Designing a minibinder for an Apea-like HEPN domain protein

The target is an Apea-like HEPN domain-containing protein from Gammaproteobacteria.

Target sequence: MNIFEELEVIYSEIDNHYAQKELEARNNFDSNQERGFARKRELNDHAYYLFMFTRFEDHIREESSKLIKQCQDNITDWNQRRPWDILPNDKSSDKLFFLNRVALLVDKGSHHYQSIKGYYDLRNTIGHGGTFTTPIFIPTVVNDFNRYSIMLLA

Starting binder: LTEAEIVKSLGNSDEDLEIKYEYRLEEMFELLEEKKEQLKLFKQLAKESGGDDKKKYKALAKLQKKTIKAFKKNIKKVEKKLEKVKKRLQ

Folding the sequences together gives this model.
Amino acid sequence: MNIFEELEVIYSEIDNHYAQKELEARNNFDSNQERGFARKRELNDHAYYLFMFTRFEDHIREESSKLIKQCQDNITDWNQRRPWDILPNDKSSDKLFFLNRVALLVDKGSHHYQSIKGYYDLRNTIGHGGTFTTPIFIPTVVNDFNRYSIMLLA
Amino acid sequence: LTEAEIVKSLGNSDEDLEIKYEYRLEEMFELLEEKKEQLKLFKQLAKESGGDDKKKYKALAKLQKKTIKAFKKNIKKVEKKLEKVKKRLQ
Repeated sequence: MNIFEELEVIYSEIDNHYAQKELEARNNFDSNQERGFARKRELNDHAYYLFMFTRFEDHIREESSKLIKQCQDNITDWNQRRPWDILPNDKSSDKLFFLNRVALLVDKGSHHYQSIKGYYDLRNTIGHGGTFTTPIFIPTVVNDFNRYSIMLLA
Repeated sequence: LTEAEIVKSLGNSDEDLEIKYEYRLEEMFELLEEKKEQLKLFKQLAKESGGDDKKKYKALAKLQKKTIKAFKKNIKKVEKKLEKVKKRLQ
């Protein structure tokens, strides 16, 4: 079981728990508790999306850094190597931004790049205190991040 | 070697571009069918749900419709690129 699937199991256990509590509050006509549990489910969506995105970002940092290092070490022609030589080859460097790392691994004109950019924009919206503008369906996120982790390799 | 690995190894000749675009289109059609199935799922979940869950699944369905529309436009762009390559190979 990969990390996205592990996180989904935990996410689902928590979501099912609060879904049951929300239903109980609704059946008891307790609208304050119902809204409270609905809010907890929403925050759980955001928290696990951020966990999953962080692990996806680590994959992208690792694979882009591998690619940069491979090109720096193995391209003998300086004219072909020089654009690689100016890039950082360590995954922890912030001198190469996330979307630029993605663009090294997949064609920037591709649907896959645009989908990953959408997930990045969503992460930024949540991280800046954005609320309720975009619903999140965690099973789709897991499926997409699994697919992209297989496709985007050095 | 898988098809993906073979396609990754291709260069930029018109013969290689034809193979690359055909493979990309095959992938895109499979993804389009997935997105359509997700739309059906969101519509069904909205029917089965009440309250805030119904609102969530309706919003997901609306977003998925926009995603499908944009994805179809991208398929058309790739189809046009493939057509141009095929004409150059004639």

Every structure and outcome here comes from a model's prediction, and none from an experiment.

Problem: Would R24->H in the binder be a gain or a loss for binding?

Solution: A large predicted loss. R24, in helix 2, forms a salt bridge with target D107, while the variant has no reliable placement. Histidine, shorter and mostly uncharged, may give up that bridge without offering anything in return. The starting binder remains the running best.

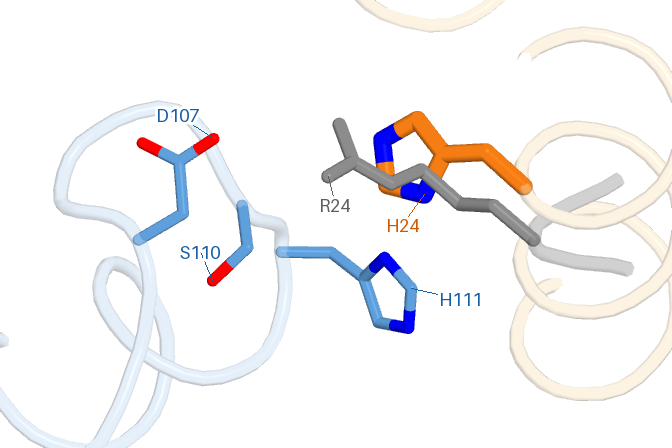
R24->H near target D107, S110 and H111, with the old side chain gray, the new one orange and target residues blue. The close-ups each come from a single predicted structure, whose polar contacts are dashed; the description keeps to bonds found in a majority of the models.

Problem: Suppose K8->R were introduced into helix 1. What would happen to binding?

Solution: It is predicted to improve, and this design becomes the running best. K8 grazes target L153 and A154, whereas R8 makes no lasting contact. Binder D52 newly rests against target A38, but the contacts do not clearly explain the gain.

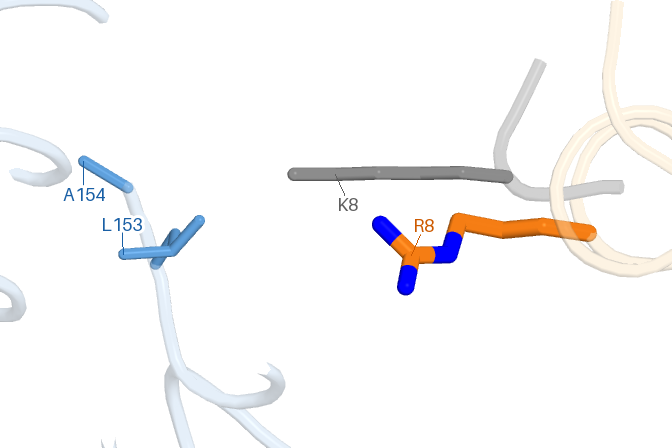
K8->R beside target L153 and A154.

Problem: Would a design with F42->W and Y57->S outcompete the running best?

Solution: No, it is predicted to lose badly, with no dependable binding position. F42 in helix 2 and Y57 in helix 3 both lie against target F137. Tryptophan may crowd that spot and serine may leave it bare, but their effects cannot be separated.

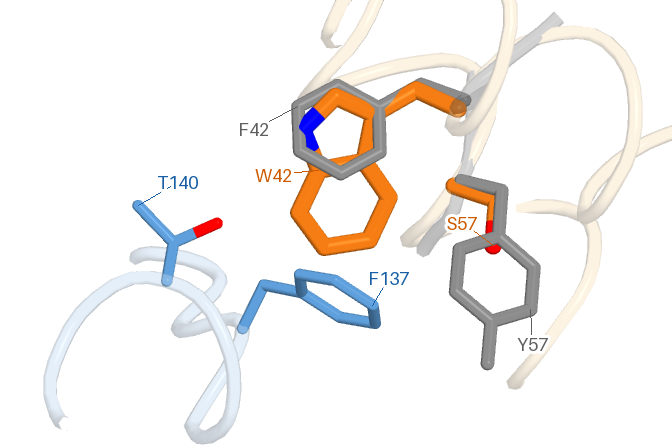
F42->W and Y57->S, overlaid on the earlier pose, near target F137 and T140.

Problem: Where does a design with E3->P, R24->W and L31->F land relative to the running best?

Solution: Above it in the prediction, so all three changes carry forward. Position 3 stays off the interface. W24 trades the salt bridge for packing against target D107, G109 and S110, while binder K20 takes over the pairing with D107. F31 extends leucine's contact with target H111 to H112 and R147, and binder E27 gains a hydrogen bond to H111. The broad rings plausibly cover this surface better, though no single change can be credited.

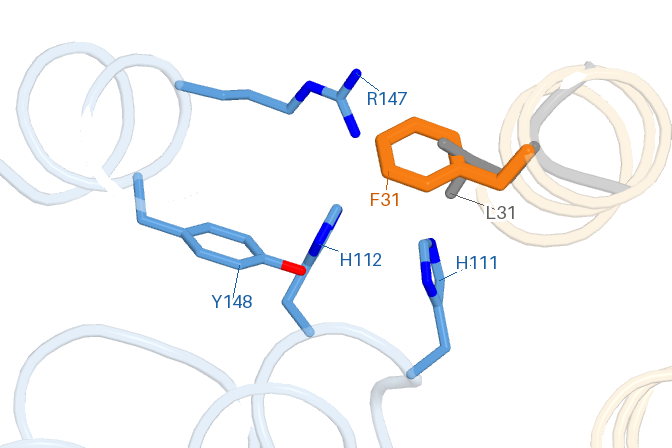
L31->F among target H111, H112, R147 and Y148.

Problem: Would L41->K be a gain or a loss?

Solution: Neither, by prediction, and the running best stands. Lysine gives up leucine's contact with target F137, as does nearby binder L45. These helix 2 contacts seem dispensable.

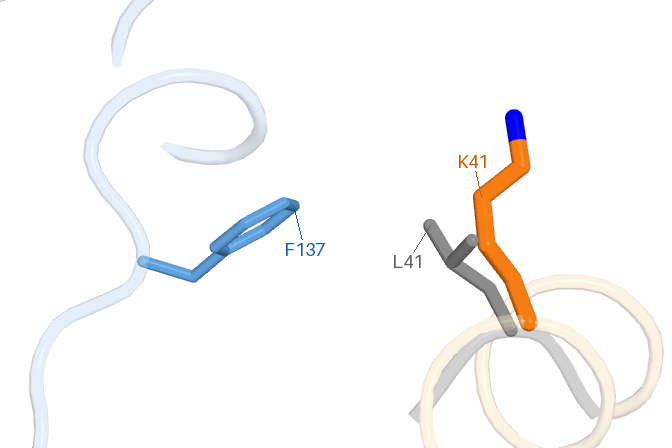
L41->K near target F137.

Problem: Suppose D52->F and E83->K were introduced. What would happen to binding?

Solution: It is expected to improve, making this the running best. D52, in helix 3, sits close to the like charge of target E22. F52 removes that repulsion, makes a backbone hydrogen bond to E22 and nestles against target A38, R41 and E42. Binder L41 and L45 lose touch with target F137. Position 83 has no stable contact either way, so F52 is the likelier cause, though it is not tested alone.

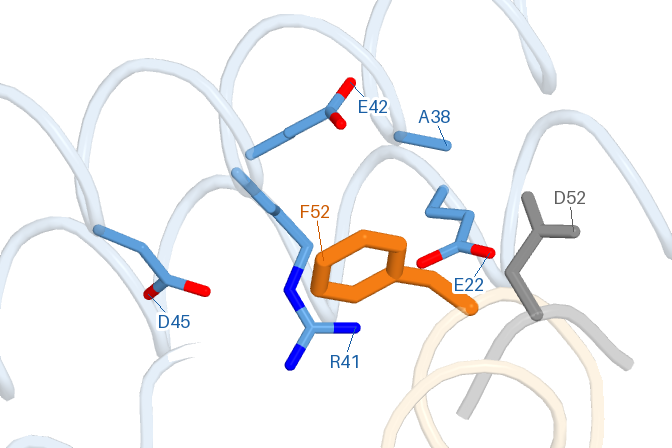
D52->F among target E22, A38, R41, E42 and D45.

Problem: Would a design with F42->L and N74->M outcompete the running best?

Solution: No, it falls far behind in the prediction and sits differently on the target. Position 42 loses target F137, while position 74, previously free, meets target F51 and T54. Losing the ring may unseat the binder, although the two changes are confounded here.

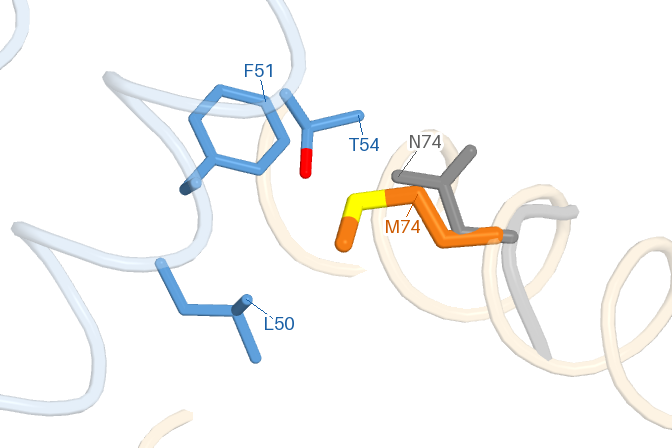
N74->M near target L50, F51 and T54, with the old binder overlaid on the new pose.

Problem: Where does a design with K20->N, D53->I and L60->E land?

Solution: Far below the running best, with no convincing predicted pose. The changes remove the salt bridges from K20 to target D107 and from D53 to target R41. They also put a charge where L60 covers target P135, I136 and F137, a greasy patch that should suit glutamate poorly. Any of these could contribute.

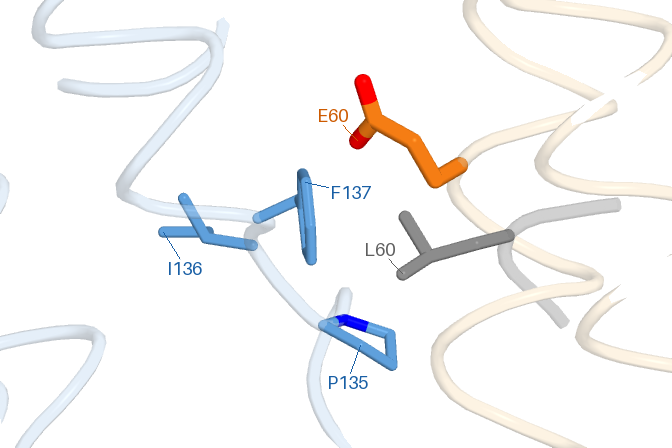
L60->E beside target P135, I136 and F137.

Problem: Would K20->E, F31->Y and L63->M together be a gain or a loss?

Solution: A large computed loss, with the binder repositioned. Y31 leaves the target's H111 patch for L43, H46, A47 and L50, and M63 leaves target P135 for E6, V9 and I10. E20 makes no lasting contact. Repulsion from target D107 is a plausible trigger, but is not isolated.

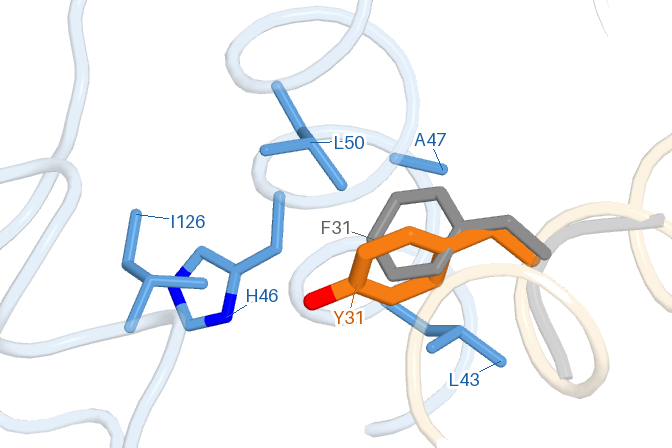
F31->Y near target L43, H46, A47, L50 and I126, with the old binder overlaid on the new pose.

Problem: Suppose Q38->E and F52->P were introduced. What would happen to binding?

Solution: It is predicted to weaken. E38 keeps glutamine's hydrogen bond to target T140 and adds packing there. P52 touches only target E22, losing phenylalanine's wider packing and its backbone hydrogen bond. Binder L41 regains target F137, but binder K56 loses its bond to the backbone of target I136. Proline, small and lacking a backbone NH, is the likelier culprit.

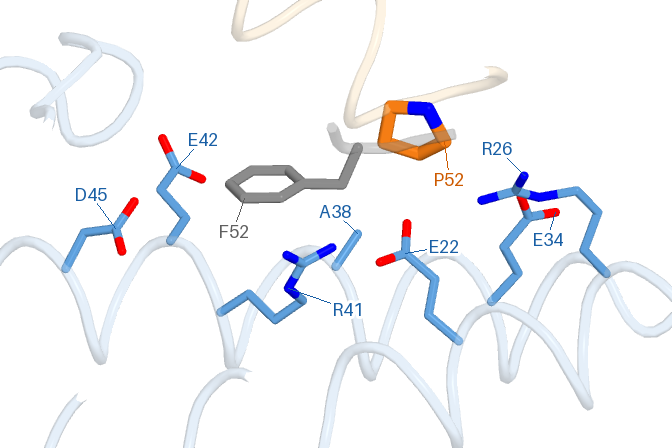
F52->P near target E22, A38, R41 and E42.

Problem: Would the Q64->K design outcompete the running best?

Solution: Probably not; the prediction has them evenly matched. Neither side chain at this helix 3 position holds on to the target, and the change is dropped.

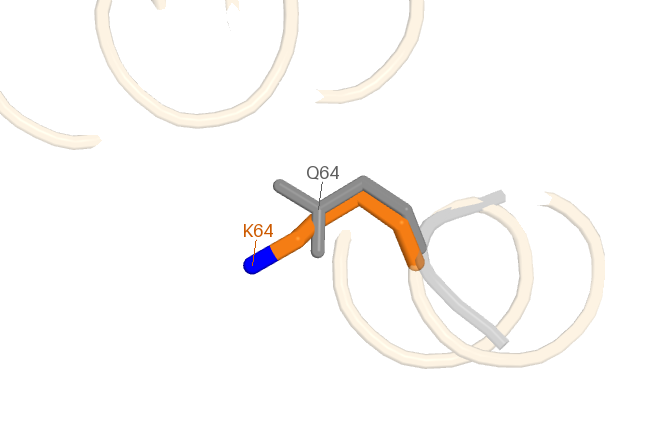
Q64->K, with no target residue close enough to draw.

Problem: Where does a design with K20->L, E27->H and F42->M land?

Solution: Far below the running best, and the prediction finds no trustworthy placement. Helix 2 gives up K20's bridge to target D107, E27's hydrogen bonds to target H111 and H112, and F42's ring against target F137. The blame cannot be divided.

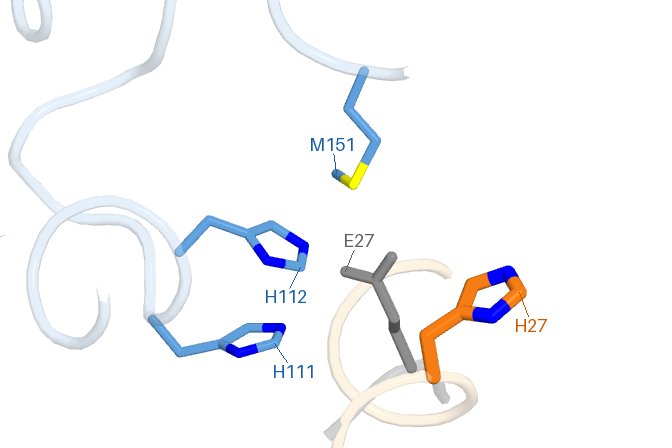
E27->H, overlaid on the earlier pose, near target H111, H112 and M151.

Problem: Would G50->L and Y57->L be a gain or a loss?

Solution: Neither, in the prediction, so they are not kept. Loop position 50 only brushes target R26 before and after. L57 loses tyrosine's contact with target F137 at little apparent cost, which casts more suspicion on F42->W in the earlier pair, though serine is a more drastic replacement than leucine.

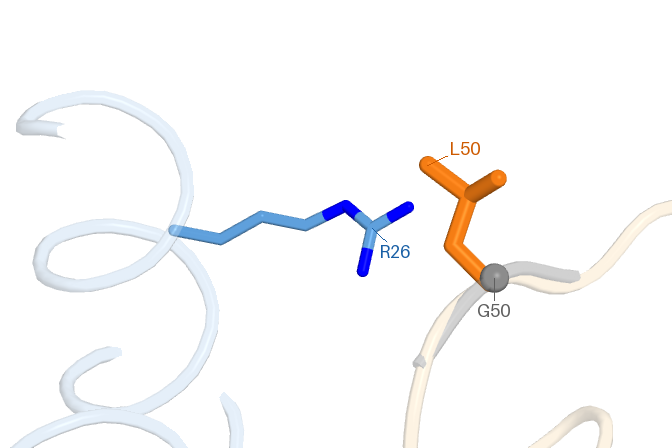
G50->L near target R26.

Problem: Suppose L63->Q and N74->M were introduced. What would happen to binding?

Solution: Little change is predicted, and the running best stays. Q63 lets go of target P135, while M74 picks up target H111 and Q114. The effects may cancel or both be small. Since M74 is tolerated here, F42->L probably drove the earlier loss.

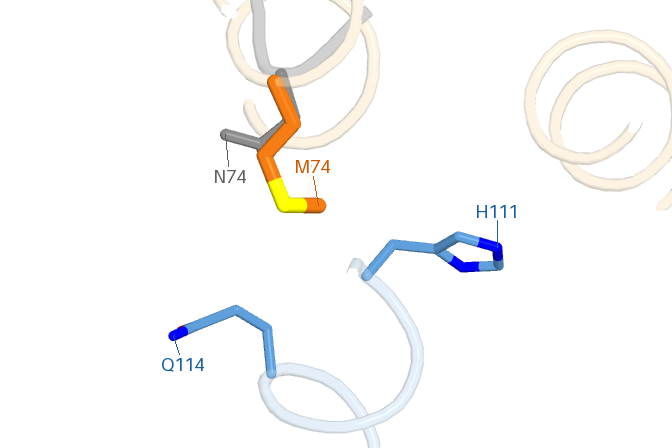
N74->M beside target H111 and Q114.

Problem: Would a design with D53->S, N74->M and Q90->S outcompete the running best?

Solution: Probably not; they are predicted to be level, and nothing carries forward. S53 replaces the salt bridge to target R41 with a hydrogen bond, and binder K56 gains one to target Y11. M74 again meets target H111 and Q114, while position 90 stays free. A neutral polar partner may be enough for R41.

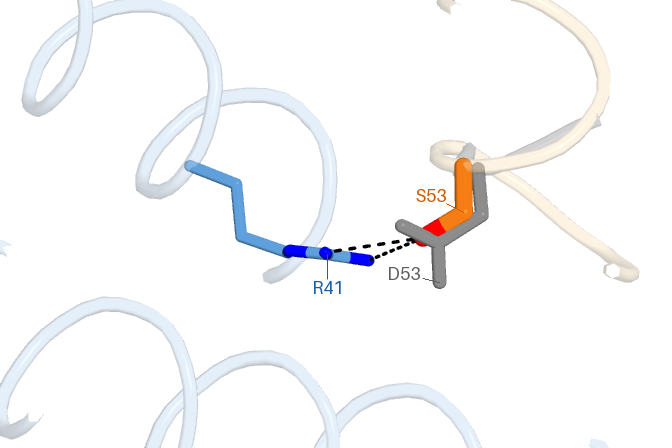
D53->S beside target R41.

Problem: Where does a design with E34->H, Q38->T and G50->D land?

Solution: Far below the running best, without a reliable predicted pose. Histidine cannot reproduce E34's salt bridge to target R147, and threonine may be too short for Q38's hydrogen bond to target T140. Aspartate also adds charge to the loop near target R26. No one change is isolated.

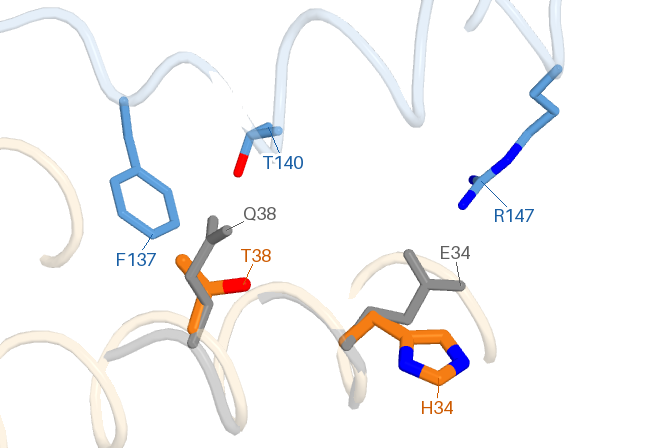
E34->H and Q38->T, overlaid on the earlier pose, near target F137, T140 and R147.

The overall best design carries E3->P, K8->R, R24->W, L31->F, D52->F and E83->K. It is predicted to bind far better than the start, with a confidently modelled interface.

Final binder: LTPAEIVRSLGNSDEDLEIKYEYWLEEMFEFLEEKKEQLKLFKQLAKESGGFDKKKYKALAKLQKKTIKAFKKNIKKVEKKLKKVKKRLQ

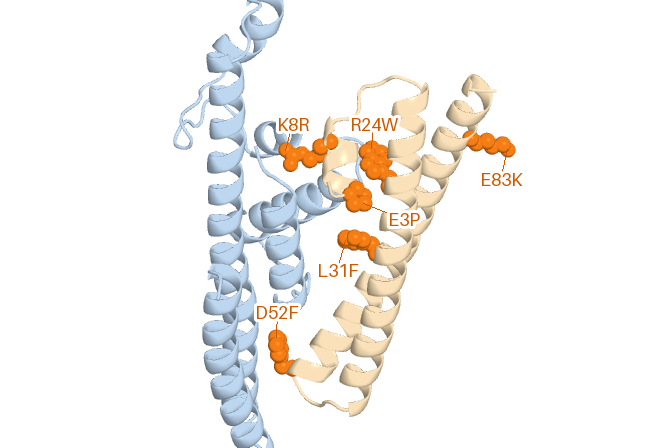
The final complex, with the target pale blue, the binder pale orange and the changed side chains as orange spheres.

The predictions favor aromatic side chains on helices 2 and 3: W24 over the target's D107 to S110 loop, F31 against target H111, H112 and R147, and F52 beside target A38, R41 and E42. At target F137 they favor keeping binder F42 and a hydrophobic L60. They also favor retaining the polar pairs: binder K20 with target D107, E27 with the two histidines, E34 with R147, Q38 with T140, and K56 with D45. Binder position 53 accepts aspartate or serine opposite target R41, and positions 41, 57, 63 and 64 look more forgiving.

The predictions argue against histidine at binder position 24, proline at 52, acidic residues facing target E22 or D107, and charge at 60. Every design that replaces F42 or K20 is predicted to fare far worse, although these cases, like most of the evidence, involve several changes at once.